# A nanobody against a Bacteroidota lipopolysaccharide-assembly protein

A site made largely of loops, with charged and polar side chains mixed among nonpolar ones, poses a problem of balance: a binder must cover it while compensating polar groups for the water they lose. The site studied here lay on a lipopolysaccharide-assembly protein from Bacteroidota, possibly represented by a single domain.

Target sequence: MRVLSIIVLLLTTGLTSCWPTSVSFNDTGSLHACLKHFQMDPLENSAPNAPINYPIELTEAIKSGIQNNTRLLLSGENTKPQVTITGKITNYVVSPIALQEGDNAAQNRLTVSATMDIYFDCPNDNYTHEMKVVSTRFADYNSSQDISSIESQLLSEINTQIVQDVINQILSNW

Starting nanobody: QVQLQESGGGLVQAGGSLRLSCAASGSISDDDIVGWYRQAPGKQREFVAISFDGFTNYAGSVKGRFTISRDNAKNTVYLQMNSLEPEDTAVYYCNVVKGNNEYWGQGTQVTVSA

All structures and binding effects described here were predicted by computation, and none was measured. Residues are numbered sequentially along each chain, without an antibody numbering scheme.

In the starting model, the binder's second complementarity-determining region (CDR2) lay against target Lys36, His37, Gln67, Arg71 and Leu73, with further contacts from CDR1, CDR3 and the framework. A script chose the mutations. Each design was built on and compared with the current lead, the best design up to that point.

## 1. Binder positions 50 and 57

Isoleucine 50 to tyrosine and asparagine 57 to isoleucine, made together in CDR2, gave a predicted loss. Binder Ile50 had rested against target Arg71, while Asn57 had hydrogen-bonded to the backbone of target Gln67 and touched Leu73. The variant could not be placed reliably on the target. Crowding by the tyrosine ring or removal of the amide could have been responsible, but the two were not separated. The starting nanobody remained the current lead.

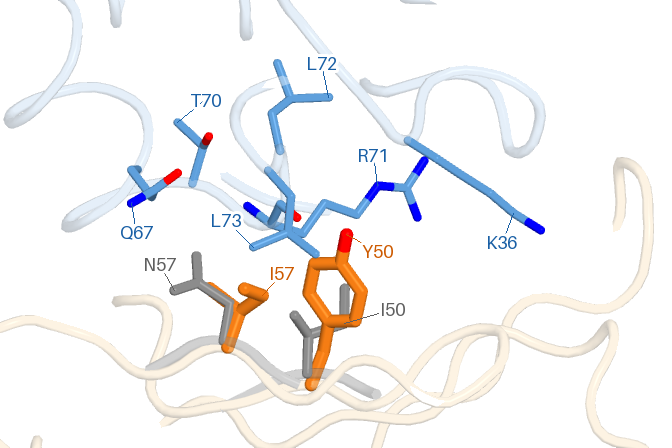
Isoleucine 50 to tyrosine and asparagine 57 to isoleucine, overlaid on the earlier pose, with old side chains gray, new ones orange and target residues, including Gln67, Arg71 and Leu73, blue. The close-ups each come from a single predicted structure, whose polar contacts are dashed; a bond that most other predictions lack is treated as absent in the text.

## 2. Binder position 58

Tyrosine 58 to histidine, in CDR2, came out ahead in the prediction. Both rings only grazed target Gln67 and Asn68, so their own contacts did not explain the gain. A hydrogen bond appeared between binder framework Lys63 and target Asn68, suggesting an indirect benefit. His58 was carried forward.

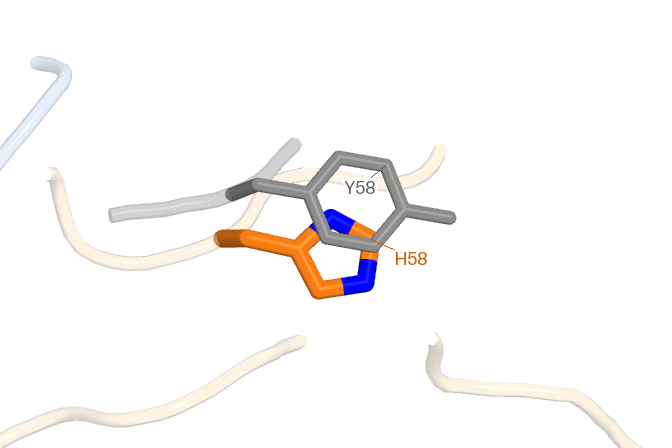
Tyrosine 58 to histidine, with no target residue close enough to draw.

## 3. Binder position 53

Aspartate 53 to leucine, in CDR2, was computed to be strongly unfavorable. The aspartate had formed a salt bridge with target Lys36, and the variant had no dependable binding arrangement. Leucine cannot pair with a positive charge, which may have contributed. Asp53 was kept.

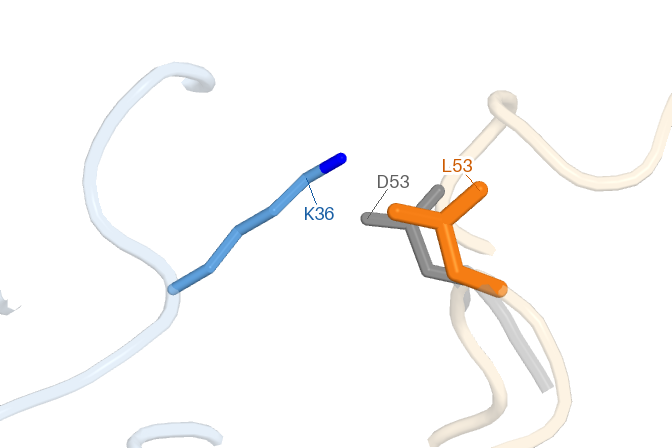
Aspartate 53 to leucine, overlaid on the earlier pose beside target Lys36.

## 4. Binder position 52

With phenylalanine 52 to asparagine in CDR2, predicted binding was greatly reduced. The ring had lain against target Lys36, His37 and Leu73, whereas the variant's placement was uncertain. A short polar amide probably could not replace that broad nonpolar face. The current lead stood.

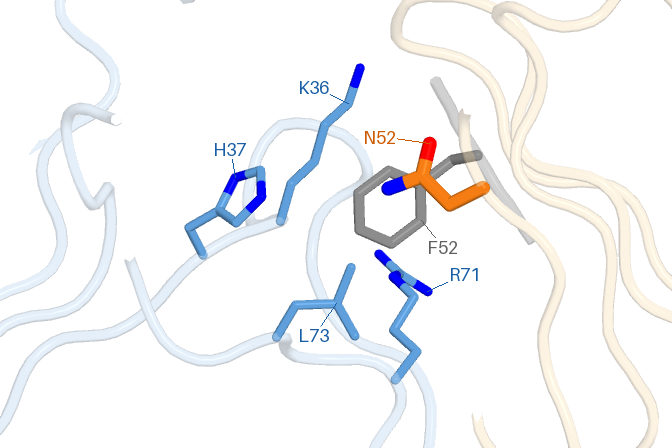
Phenylalanine 52 to asparagine, with target Lys36, His37, Arg71 and Leu73.

## 5. Binder position 52

Phenylalanine 52 to tryptophan came out behind in the prediction. The indole still met target Lys36, His37 and Leu73, but the binder moved. Its Asn57 gained a hydrogen bond to the backbone of target Thr70, while target Lys36 lost its salt bridge with binder Asp53 and its hydrogen bond to the backbone of binder Asp31. The larger ring seemed to fit at its neighbors' expense, and Phe52 stayed.

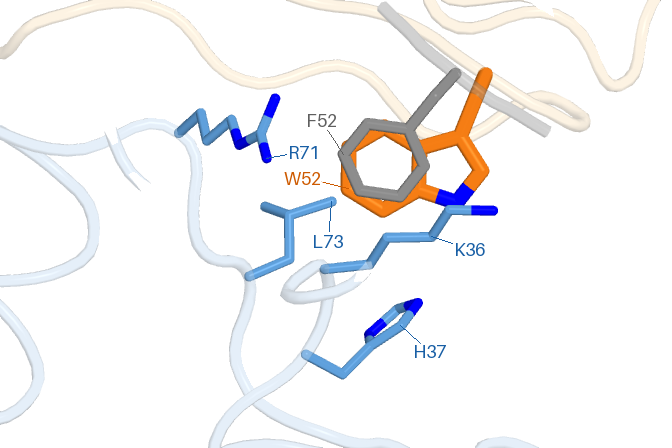
Phenylalanine 52 to tryptophan, with target Lys36, His37, Arg71 and Leu73.

## 6. Binder position 59

A predicted loss followed alanine 59 to threonine in CDR2. Alanine had scarcely reached target Asn68, and threonine added a hydrogen bond to that residue's backbone. The contacts therefore did not account for the loss, although a new hydrogen bond need not repay the cost of removing water from its partners. The mutation was dropped.

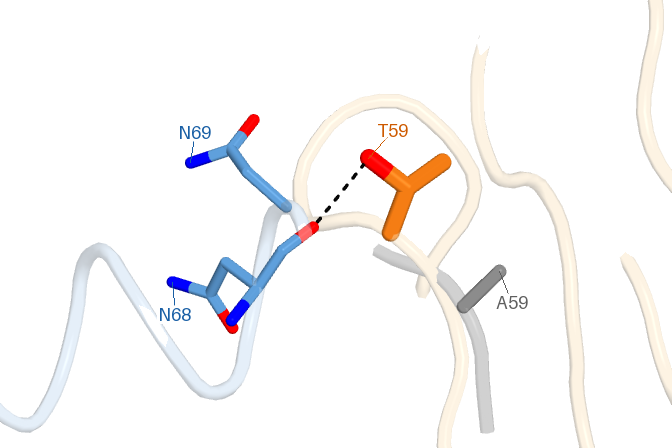
Alanine 59 to threonine, near target Asn68 and Asn69.

## 7. Binder position 50

Isoleucine 50 to asparagine produced a large predicted loss. Isoleucine had pressed against target Arg71, and no trustworthy complex emerged with asparagine. Although charged at its tip, arginine has a hydrocarbon stem, which plausibly needed a nonpolar neighbor here. The current lead was retained.

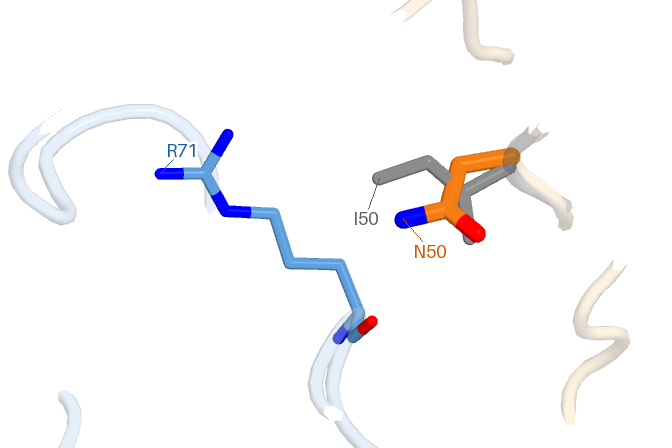
Isoleucine 50 to asparagine, overlaid on the earlier pose beside target Arg71.

## 8. Binder position 57

Asparagine 57 to methionine came out far behind in the prediction. Asparagine had bonded to the backbone of target Gln67 and leaned on Leu73; the new contacts could not be assigned with confidence. Methionine offers nonpolar surface but cannot donate a side-chain hydrogen bond, so the missing backbone link was a likely cause. Asn57 was kept.

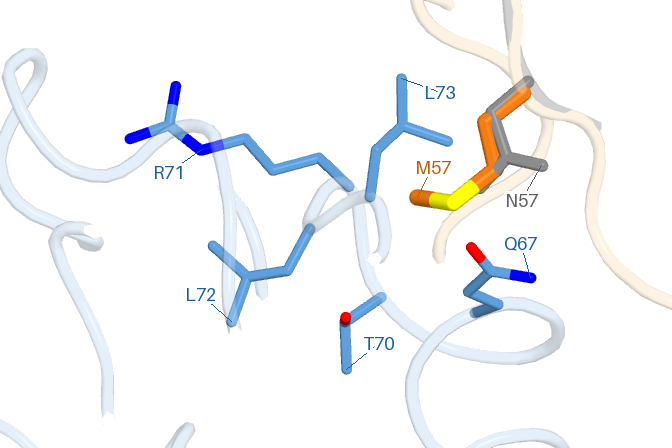
Asparagine 57 to methionine, overlaid on the earlier pose near target Gln67, Thr70 and Leu73.

## 9. Binder positions 56 and 57

Threonine 56 to glycine with asparagine 57 to aspartate, both in CDR2, was computed to be highly unfavorable. Binder Thr56 had only brushed target Leu73, next to the bond from Asn57 to the target backbone. The variant had no reliable placement. Aspartate resembles asparagine in shape but lacks its hydrogen-bond donor, and glycine may have loosened the loop. Neither could be blamed alone, and both were discarded.

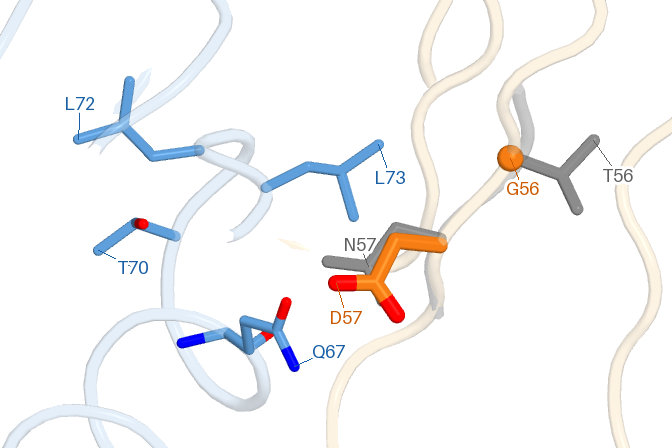
Threonine 56 to glycine and asparagine 57 to aspartate, overlaid on the earlier pose near target Gln67, Thr70 and Leu73.

## 10. Binder positions 33 and 50

Isoleucine 33 to leucine in CDR1, together with isoleucine 50 to valine in CDR2, gave a predicted gain. In the current lead, binder Ile33 had contacted target Lys36; Leu33 reached both Lys36 and Arg71. Val50 kept the contact with target Arg71 as the binder shifted. The reshaped nonpolar pair may have fitted better around the arginine, though neither mutation was tested alone. Both were carried forward.

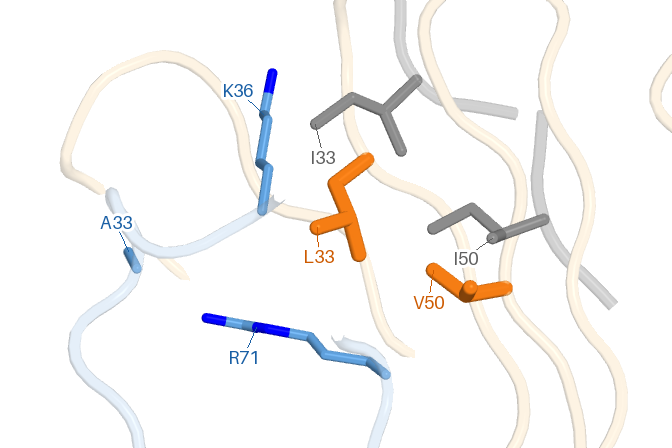
Isoleucine 33 to leucine and isoleucine 50 to valine, with target Ala33, Lys36 and Arg71.

## 11. Binder position 53

Predicted binding was sharply reduced by aspartate 53 to glycine. The carboxylate that had paired with target Lys36 was gone, and the bound arrangement became uncertain. Since glycine also fared badly, leucine's bulk seemed insufficient to explain this position's sensitivity. Lost charge or altered loop shape could fit both results. The current lead did not change.

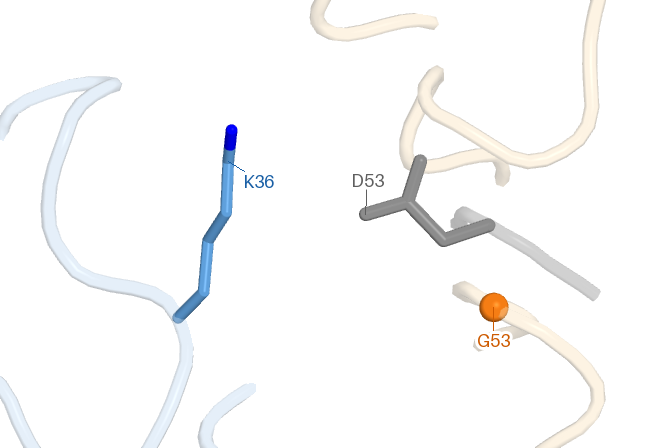
Aspartate 53 to glycine, beside target Lys36.

## 12. Binder position 100

Asparagine 100 to aspartate, in CDR3, left predicted binding essentially unchanged. A hydrogen bond to target Asp125 gave way to two negative charges close together. This would usually be costly, so the contact perhaps contributed little or was screened by water. Asn100 stayed in the current lead.

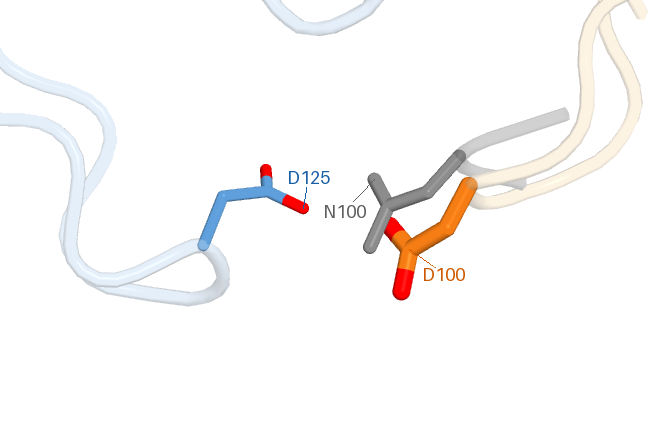
Asparagine 100 to aspartate, beside target Asp125.

## 13. Binder position 56

Threonine 56 to proline brought a large predicted loss. Threonine's marginal touch on target Leu73 gave way to no persistent contact, and the binder moved. Its Phe47 gained contact with target Asn68, but Asp31 and Asp53 lost their links to target Lys36, and binder Phe55 left target His37. Proline restricts the backbone and may have distorted CDR2. Thr56 was retained.

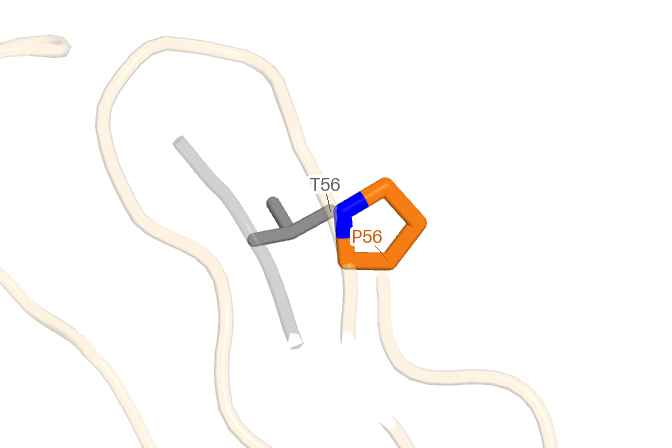
Threonine 56 to proline, with no target residue near enough to show.

## 14. Binder position 53

Aspartate 53 to arginine came out far behind in the prediction. It put a positive charge where the aspartate had paired with target Lys36, and the variant could not be positioned with confidence. Repulsion was plausible, though removal of the aspartate was what all the substitutions here shared. Asp53 again stayed.

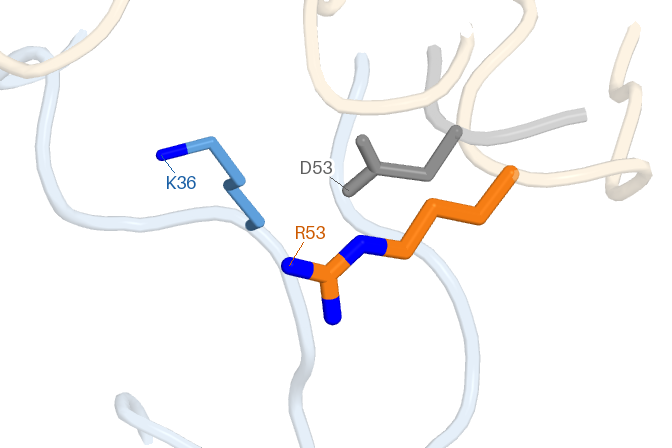
Aspartate 53 to arginine, beside target Lys36.

## 15. Binder position 55

Phenylalanine 55 to valine, in CDR2, was computed to be favorable. The ring had touched target His37, Leu73 and Thr79, while valine met only Leu73. As the binder shifted, its Asn57 lost contact with target Leu73, and both the Asp31 backbone hydrogen bond and the Asp53 salt bridge to target Lys36 disappeared. These losses did not explain the gain, and they cautioned against treating that salt bridge as indispensable. Val55 joined the current lead.

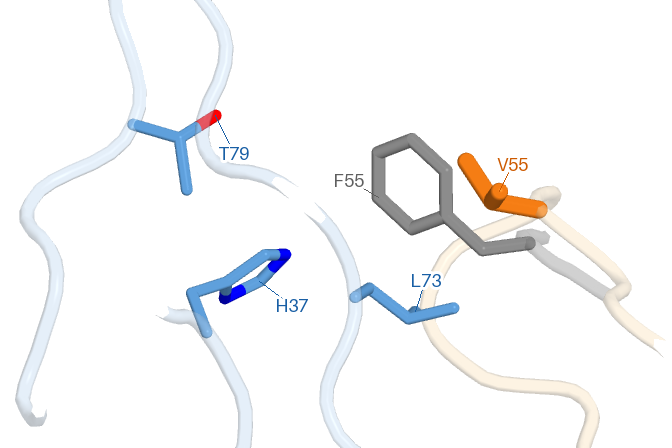
Phenylalanine 55 to valine, with target His37, Leu73 and Thr79.

## 16. Binder position 102

With glutamate 102 to tyrosine in CDR3, predicted binding was improved. Glutamate had formed a salt bridge with target Arg71. Tyrosine hydrogen-bonded to that arginine and to the backbone of target Leu31, while lying against Gly29, Leu31 and Ala33. Binder framework Tyr37 also gained a hydrogen bond to target Asp27 and contact with Asp27 and Thr28, although binder Asn100 lost its packing against target Asp125. A ring tipped with a hydroxyl probably suited this target loop by covering it while still serving its polar groups. Tyr102 was kept.

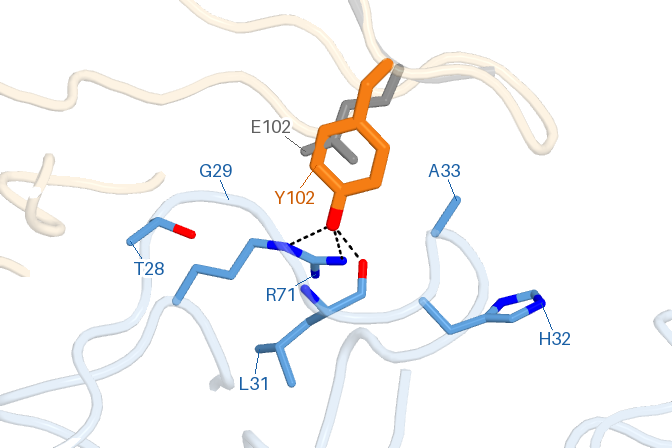
Glutamate 102 to tyrosine, with target residues including Gly29, Leu31, Ala33 and Arg71.

## The resulting design and what the predictions favored

Design 16 was the best overall and came out far ahead of the starting nanobody in the prediction. It carried isoleucine 33 to leucine, isoleucine 50 to valine, phenylalanine 55 to valine, tyrosine 58 to histidine and glutamate 102 to tyrosine.

Final sequence: QVQLQESGGGLVQAGGSLRLSCAASGSISDDDLVGWYRQAPGKQREFVAVSFDGVTNHAGSVKGRFTISRDNAKNTVYLQMNSLEPEDTAVYYCNVVKGNNYYWGQGTQVTVSA

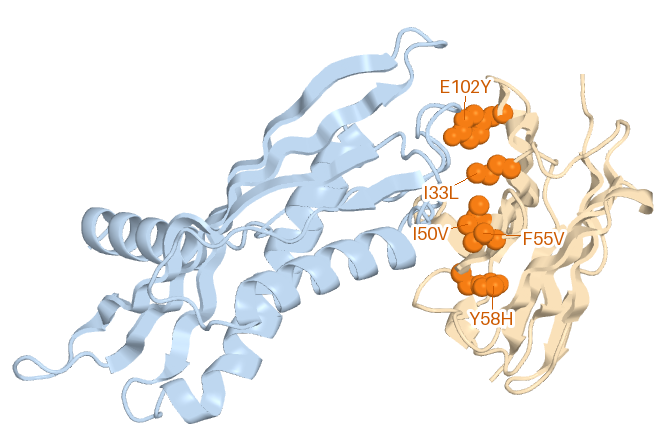
The whole final complex, with the target pale blue, the binder pale orange and side chains that differ from the start as orange spheres.

The predictions favored a nonpolar binder surface over target Lys36, His37, Arg71 and Leu73: leucine at 33 paired with valine at 50, phenylalanine at 52 and the compact valine at 55. Around it, they favored side chains that hydrogen-bonded to the target backbone, namely asparagine at 57 and tyrosine at 102. Histidine was preferred to tyrosine at 58, and aspartate to every alternative tried at 53, even though its salt bridge was absent from the final model. Binder framework Tyr37, Arg45, Phe47, Gly60, Lys63 and Trp104, along with CDR3 Val97, also made contacts but were never varied, while position 100 tolerated either asparagine or aspartate.

In the binder, the predictions argued against a small polar side chain at 50 or 52, a larger ring at 52, removing the amide at 57 or the aspartate at 53, proline at 56 and threonine at 59.